The target is an anti-sigma factor antagonist from Eubacteriales.

Target sequence: MIIKIYRDNKTVYVKPKGAISFLTINEIKKQVYDFINADDTVLVMDLSKVDFIDSSGIGLLISFLKHMKKRGGKVVLEYPKLGVQKLLEMTRIDQLFEVKKKPEPTTGSWQEFL

Starting binder: MTEEELIERLIEAVLELARRAKESGSPRKQRLYADAAEAFYKEIIDDEEFYESGIEAKKRVVEIMEGN

This is the structural model for those sequences.
Amino acid sequence: MIIKIYRDNKTVYVKPKGAISFLTINEIKKQVYDFINADDTVLVMDLSKVDFIDSSGIGLLISFLKHMKKRGGKVVLEYPKLGVQKLLEMTRIDQLFEVKKKPEPTTGSWQEFL
Amino acid sequence: MTEEELIERLIEAVLELARRAKESGSPRKQRLYADAAEAFYKEIIDDEEFYESGIEAKKRVVEIMEGN
Repeated sequence: MIIKIYRDNKTVYVKPKGAISFLTINEIKKQVYDFINADDTVLVMDLSKVDFIDSSGIGLLISFLKHMKKRGGKVVLEYPKLGVQKLLEMTRIDQLFEVKKKPEPTTGSWQEFL
Repeated sequence: MTEEELIERLIEAVLELARRAKESGSPRKQRLYADAAEAFYKEIIDDEEFYESGIEAKKRVVEIMEGN
């Protein structure tokens, strides 16, 4: 599986598609670590096209977090689908990472969105 | 968050997931919580500096699962 990875300044963006699981974690890990430079301070995992994460995928995310923390950096998880978001919450991953959810319409005046 | 604070949070997650696994009446949820706890645990002991903290956390997991 080819993963779209690119750098903007000192931020690395990683855009996996499909699954982050036992079958894919070694390829994802290799591509990310081969790409990261010592000067990179932020790793952004775009989860918007990820359908499934298993326990191996959880371990991969934690491994990335540990790696970035040792250099004073951080990992941001972006736009998980609802099923993945629930998994992050059930497993407490959402308490360890900065998670950016898709913006929802303002709930204060629902009629203004129609 | 410091690396030490991260490890403390990983340990807290291992213990909470163990409690959730013990309390869940759903075999599927029990498996999820246990597998997630194992994933967190493996990342703690992978770091030589925090290996002993991981071993201590595992002892506390055993106490939780045994009702101590």

All structures and outcomes here are a model's predictions, unverified by measurement.

Problem: Each candidate is compared with its parent, the best design so far. Is the binder with L6Q+R9W predicted to be weaker or stronger than the starting design?

Solution: Much weaker. In the parent's first helix, L6 rests against target L65, K66 and K69, while R9 touches target L96 and hydrogen-bonds to the Q95 backbone. The candidate cannot be placed reliably, so its contacts are unknown. Burying a polar glutamine or fitting a bulky tryptophan could each be costly.

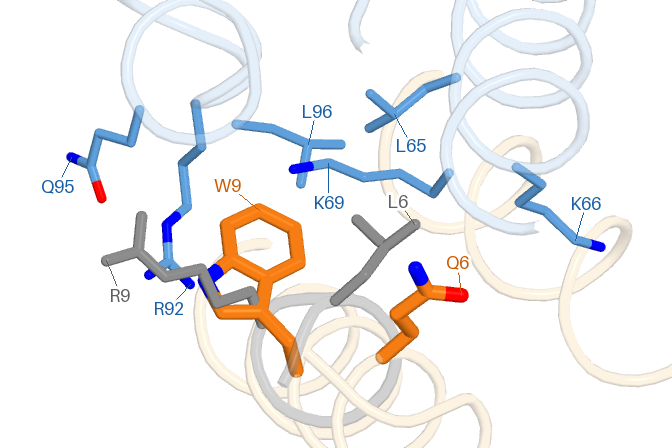
L6Q+R9W near target L65, K66, K69, Q95 and L96, with old side chains gray, new ones orange and target residues blue. Throughout, dashed lines are the polar contacts of just the one model drawn; only those that persist from model to model count as bonds in the text.

Problem: For predicted binding, is L17F+R20F+D47T an upgrade or a downgrade?

Solution: A downgrade. In helix 1, F17 meets target T91 as leucine did, while F20 lies against target R92 but gives up arginine's hydrogen bond to the M90 backbone. In a loop, T47 loses aspartate's salt bridge to target K70. Binder E16 gains a bridge to R92, apparently too little compensation.

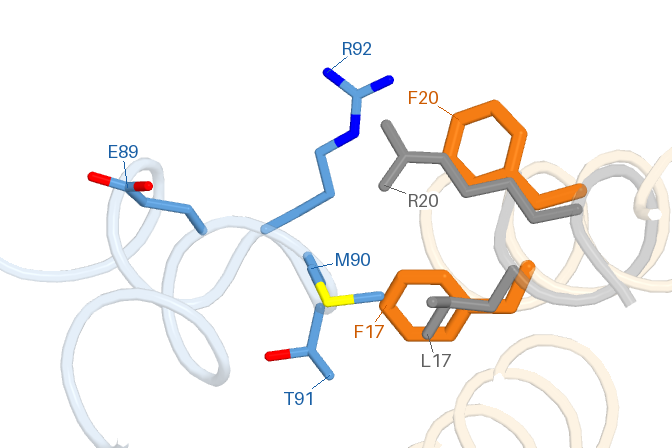
L17F+R20F beside target M90, T91 and R92.

Problem: Is R9M+A13N expected to improve binding, or is it a liability?

Solution: It improves predicted binding, and this candidate becomes the parent. M9 keeps the contact with target L96 but loses the hydrogen bond to Q95. One helical turn along, A13 only grazed target R92, whereas N13 packs against it and forms a hydrogen bond. Asparagine's amide oxygen suits arginine's donors, although this pair alone cannot assign the credit.

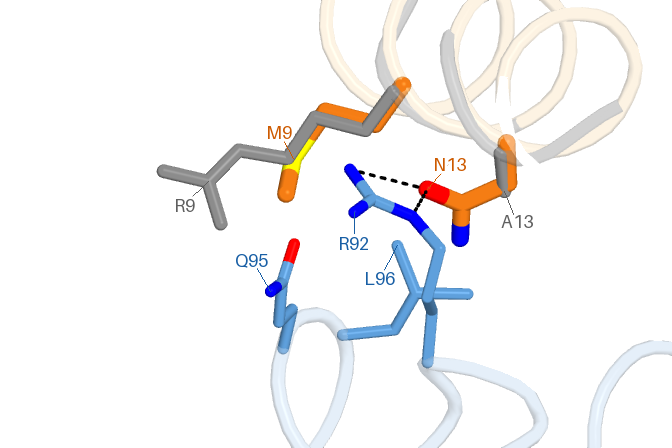
R9M+A13N with target R92, Q95 and L96.

Problem: Rate E12Q+R20K+E43K as positive, negative or null for predicted affinity.

Solution: Strongly negative, most likely. In helix 1, Q12 and K20 fall out of contact with target R92. In helix 2, K43 gains a hydrogen bond to target S63 but loses glutamate's salt bridge to K66, and binder D46 loses its bridge to K66 too. Placing a positive charge beside that lysine is a plausible cause.

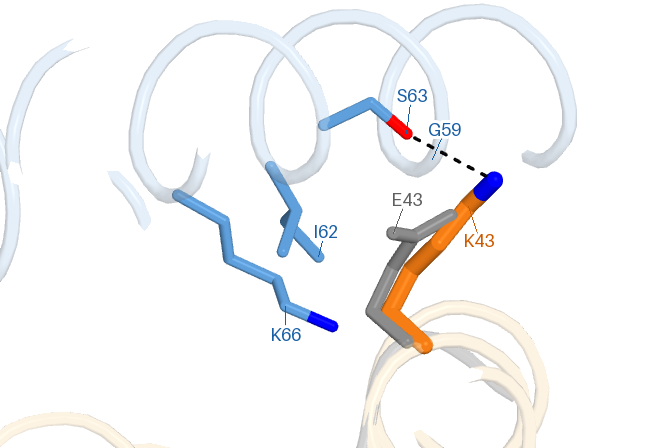
E43K among target G59, I62, S63 and K66.

Problem: Would N13D+A36L+F40W likely compromise the binder's hold on the target?

Solution: Yes, likely severely. In the parent, N13 bonds to target R92, while in helix 2 A36 sits against target T91 and F40 against I62, I93 and L96. No dependable complex emerges for the candidate. Enlarging two neighboring side chains may overfill this largely hydrophobic patch.

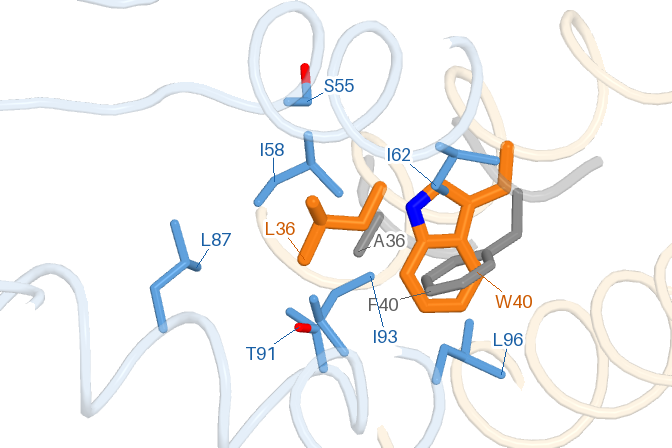
A36L+F40W facing target I62, T91, I93 and L96.

Problem: Does N13Q+F40W+E43L reduce the binder's predicted affinity?

Solution: Yes, sharply. Glutamine lengthens the side chain that bonded to target R92, tryptophan enlarges the ring facing I62, and leucine removes the charge paired with K66. The binding position is again uncertain. Both candidates with W40 behave this way, which suggests crowding without isolating it.

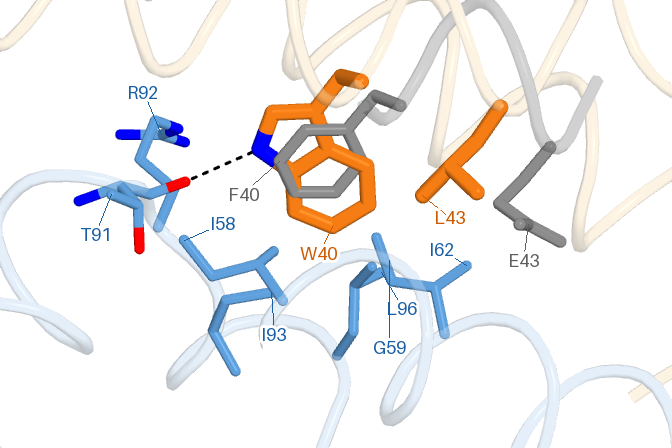
F40W+E43L near target G59, I62, I93 and L96.

Problem: Weaker or stronger in the model: the binder with L32K+D46E?

Solution: Weaker. In helix 2, L32 covers target L87, M90 and T91, whereas K32 reaches only M90. E46 preserves aspartate's salt bridge to target K66, so the likelier cost is putting a charged side chain on a greasy surface.

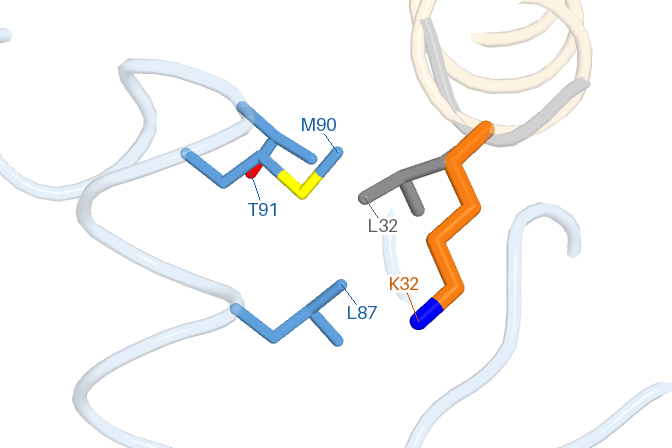
L32K against target L87, M90 and T91.

Problem: Is the F40Y variant an upgrade or a downgrade for modelled binding?

Solution: A large upgrade, and it becomes the parent. The ring still packs against target I62 and L96, and Y40 now hydrogen-bonds to the backbone at T91, R92 and I93. The only chemical change is a hydroxyl, which probably satisfies backbone groups around the target's loop at the edge of the hydrophobic patch.

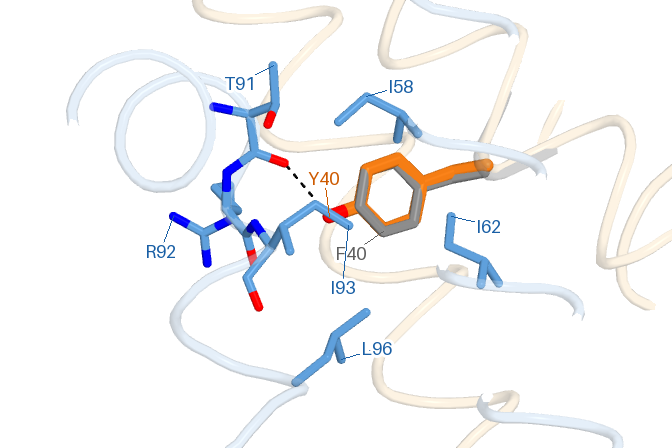
F40Y with target I62, T91, R92, I93 and L96.

Problem: Should E3T+R20I+A39K improve binding in the model, or be a liability?

Solution: It's a predicted liability. At the start of helix 1, T3 loses glutamate's salt bridge to target K70. I20 removes a like charge near target R92 but makes no lasting contact. In helix 2, K39 extends alanine's contact with target S55 to S56, while binder E43 loses touch with G59. The cost cannot be pinned on one substitution.

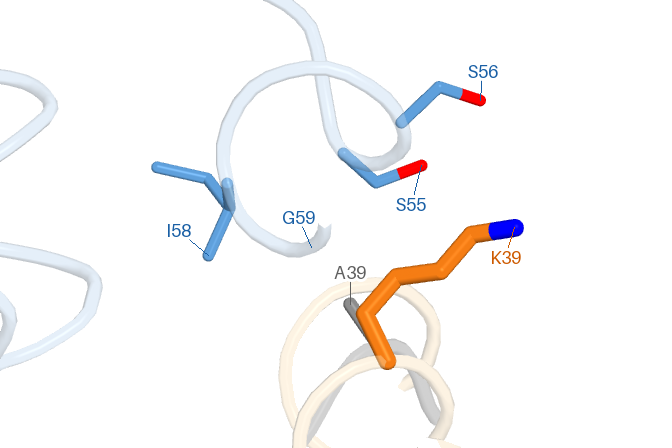
A39K beside target S55, S56, I58 and G59.

Problem: Is E3K+N13A+Y40F likely to be positive, negative or null for affinity?

Solution: Strongly negative, most likely. K3 no longer engages target K70, and A13 lets go of R92. F40 retains hydrophobic packing but cannot bond to the target's backbone at T91, R92 and I93. Since adding that hydroxyl alone helped greatly, its removal probably explains much of the drop.

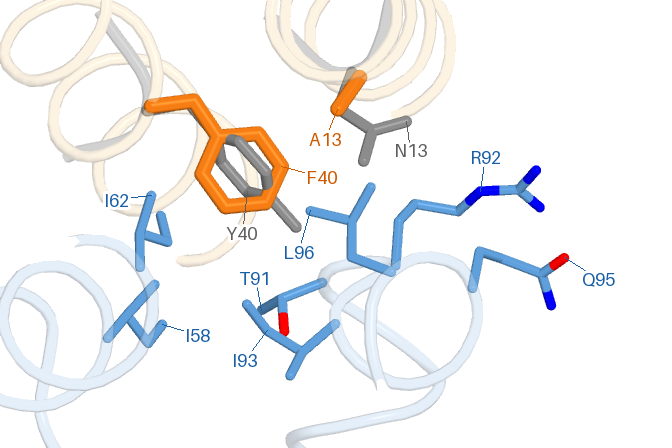
N13A+Y40F near target I62, T91, R92, I93 and L96.

Problem: Would E3R+V14A+S26D be expected to loosen the binder's hold?

Solution: Unlikely; the hold would probably tighten, and this candidate becomes the parent. R3 still touches target K70 but replaces a salt bridge with like charges, and binder D47 also loses its bridge there. Positions 14, in helix 1, and 26, in a loop, make no consistent target contact before or after. Binder L32 and E43 add packing against target T91 and K66, respectively, but the contacts do not really explain the gain.

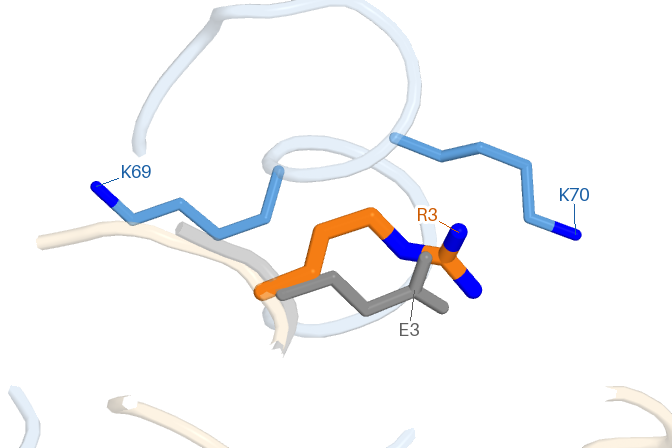
E3R next to target K69 and K70.

Problem: Does E16Y+L17A lower the computed affinity?

Solution: Yes, it lowers it. Y16 lies against target R92 as glutamate did, but A17 loses leucine's contacts with T91 and R92. Binder N13 shifts its hydrogen bond to the R92 backbone, and binder K29 leaves M90. Alanine is probably too short to support this part of the interface.

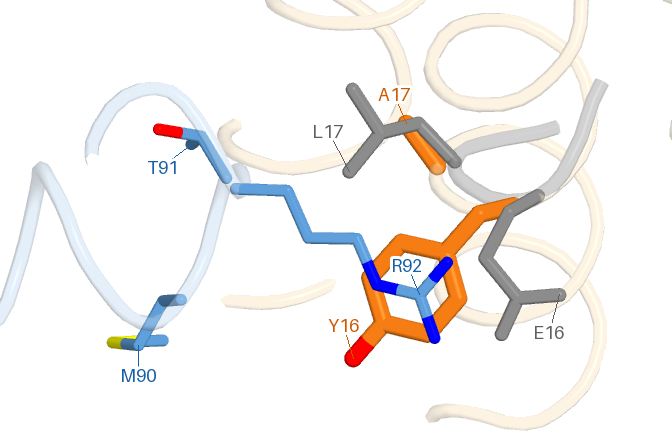
E16Y+L17A with target M90, T91 and R92.

Problem: Is the binder with M9R predicted to be weaker or stronger?

Solution: Neither, so the parent keeps M9. Both side chains touch target L96; arginine restores the hydrogen bond to the Q95 backbone, while binder L10 loses contact with L96. Either long side chain seems to serve, which suggests that A13N supplied the earlier gain from R9M+A13N.

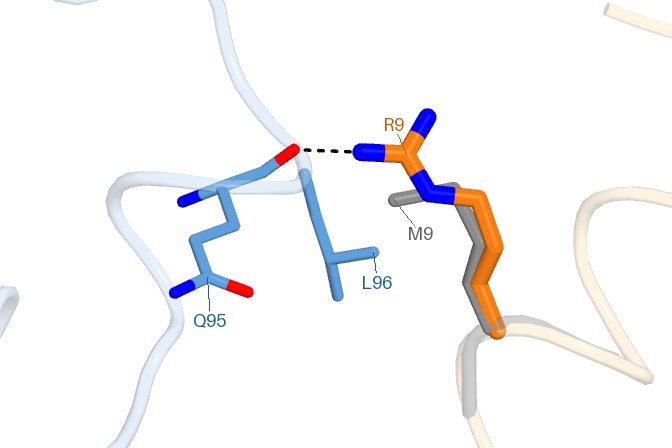
M9R beside target Q95 and L96.

Problem: For predicted binding, is M9R+N13A+A39F an upgrade or a downgrade?

Solution: A large downgrade. R9 again bonds to target Q95 and was neutral alone, so suspicion falls on the others. A13 touches target R92 without asparagine's hydrogen bond. F39 trades alanine's contact with target I58 for S55, S56 and G59, and binder Y40 loses its bond to the R92 backbone. The bulky ring may push helix 2 out of place.

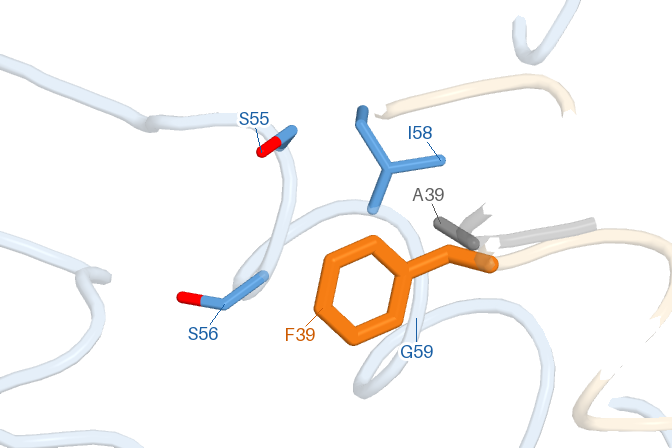
A39F against target S55, S56, I58 and G59.

Problem: Does E16R+A39D improve modelled binding, or is it a liability?

Solution: It's a serious predicted liability. R16 still contacts target R92 but brings a like charge to it. D39 meets target S55 and G59 instead of I58, and binder Y40 loses its bonds to the R92 and I93 backbone. Repulsion and disturbed seating of the tyrosine could both contribute.

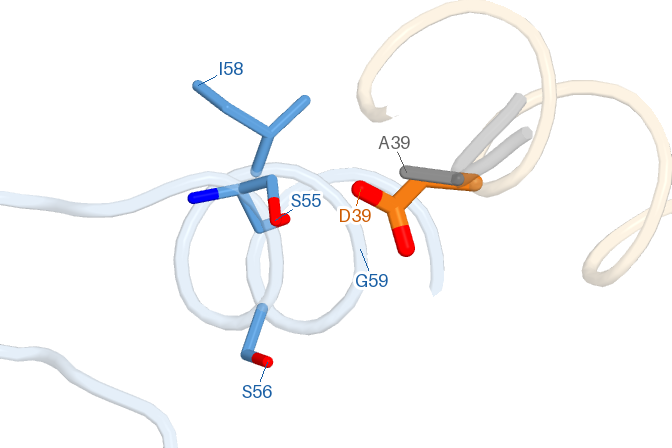
A39D near target S55, S56, I58 and G59.

Problem: Rate M1F+E16D as positive, negative or null for expected affinity.

Solution: Negative, most likely. At the binder's N-terminus, methionine only brushed target K69 and L96, whereas F1 packs against K69 and forms a backbone hydrogen bond with it. D16 adds a salt bridge to its contact with target R92, and binder L10 loses L96. These mostly favorable-looking changes leave the decline unexplained.

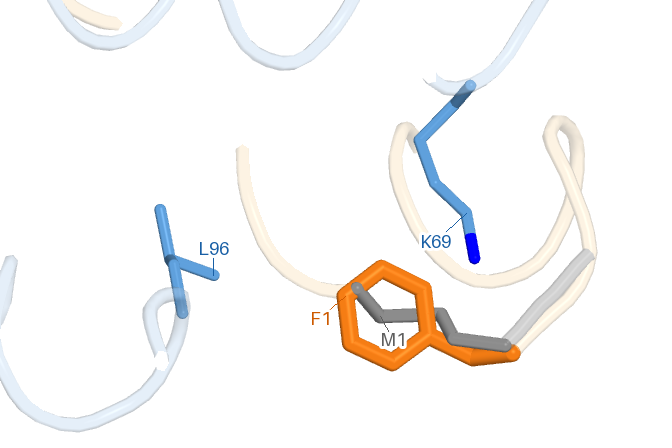
M1F with target K69 and L96.

Problem: Would K29A+L32F+E43P likely compromise the hold on the target?

Solution: Yes, likely compromising it. In helix 2, A29 loses lysine's contact with target M90, as does the unchanged binder Y33, while F32 keeps leucine's partners L87, M90 and T91. P43 touches only target I62, giving up G59, S63 and both the salt bridge and backbone hydrogen bond to K66. Proline may also distort the helix.

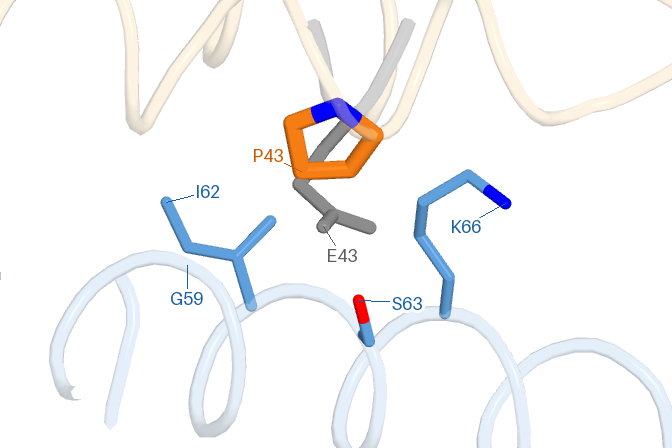
E43P facing target G59, I62, S63 and K66.

Problem: Does E43L reduce the binder's predicted affinity?

Solution: Yes, greatly. L43 keeps the contacts with target G59, I62 and S63 and the backbone hydrogen bond to K66, but loses the salt bridge and packing with that lysine. Binder Y40 also loses its bond to the R92 backbone. Every candidate replacing E43 fares worse, so its negative charge probably matters.

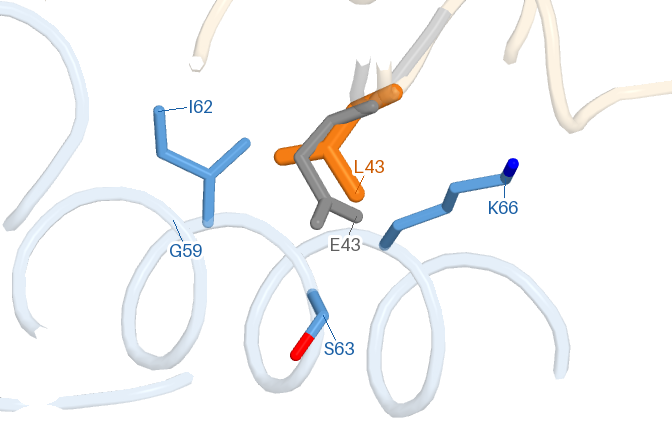
E43L among target G59, I62, S63 and K66.

The best design carries E3R+R9M+A13N+V14A+S26D+F40Y and is predicted to bind far better than the start, with a confidently modelled interface.

Final binder: MTREELIEMLIENALELARRAKESGDPRKQRLYADAAEAYYKEIIDDEEFYESGIEAKKRVVEIMEGN

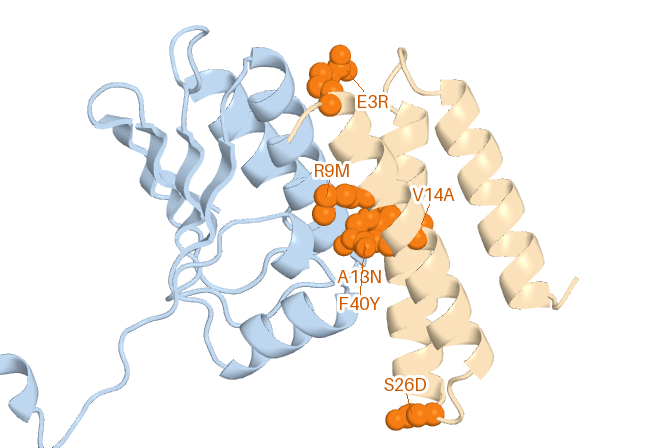
The final complex, with the target pale blue, the binder pale orange and side chains that differ from the start as orange spheres.

The predictions favor a hydrophobic contact surface with a few well-placed polar groups. The clearest preferences are tyrosine at binder position 40, packing against target I62 and L96 while bonding to the T91–I93 backbone, and glutamate at 43, paired with target K66. Asparagine at 13, bonded to target R92, is supported less directly. The models also favor keeping binder leucines at 6, 17 and 32, against target L65, T91 and L87/M90 respectively, and small alanines at 36 and 39. Position 9 accepts methionine or arginine, and salt bridges to target K70 appear dispensable.

The predictions argue against removing the charge at binder position 43 or the hydroxyl at 40. From combined substitutions, they also caution against tryptophan at 9 or 40, larger side chains at 36 or 39, lysine at 32 and arginine at 16.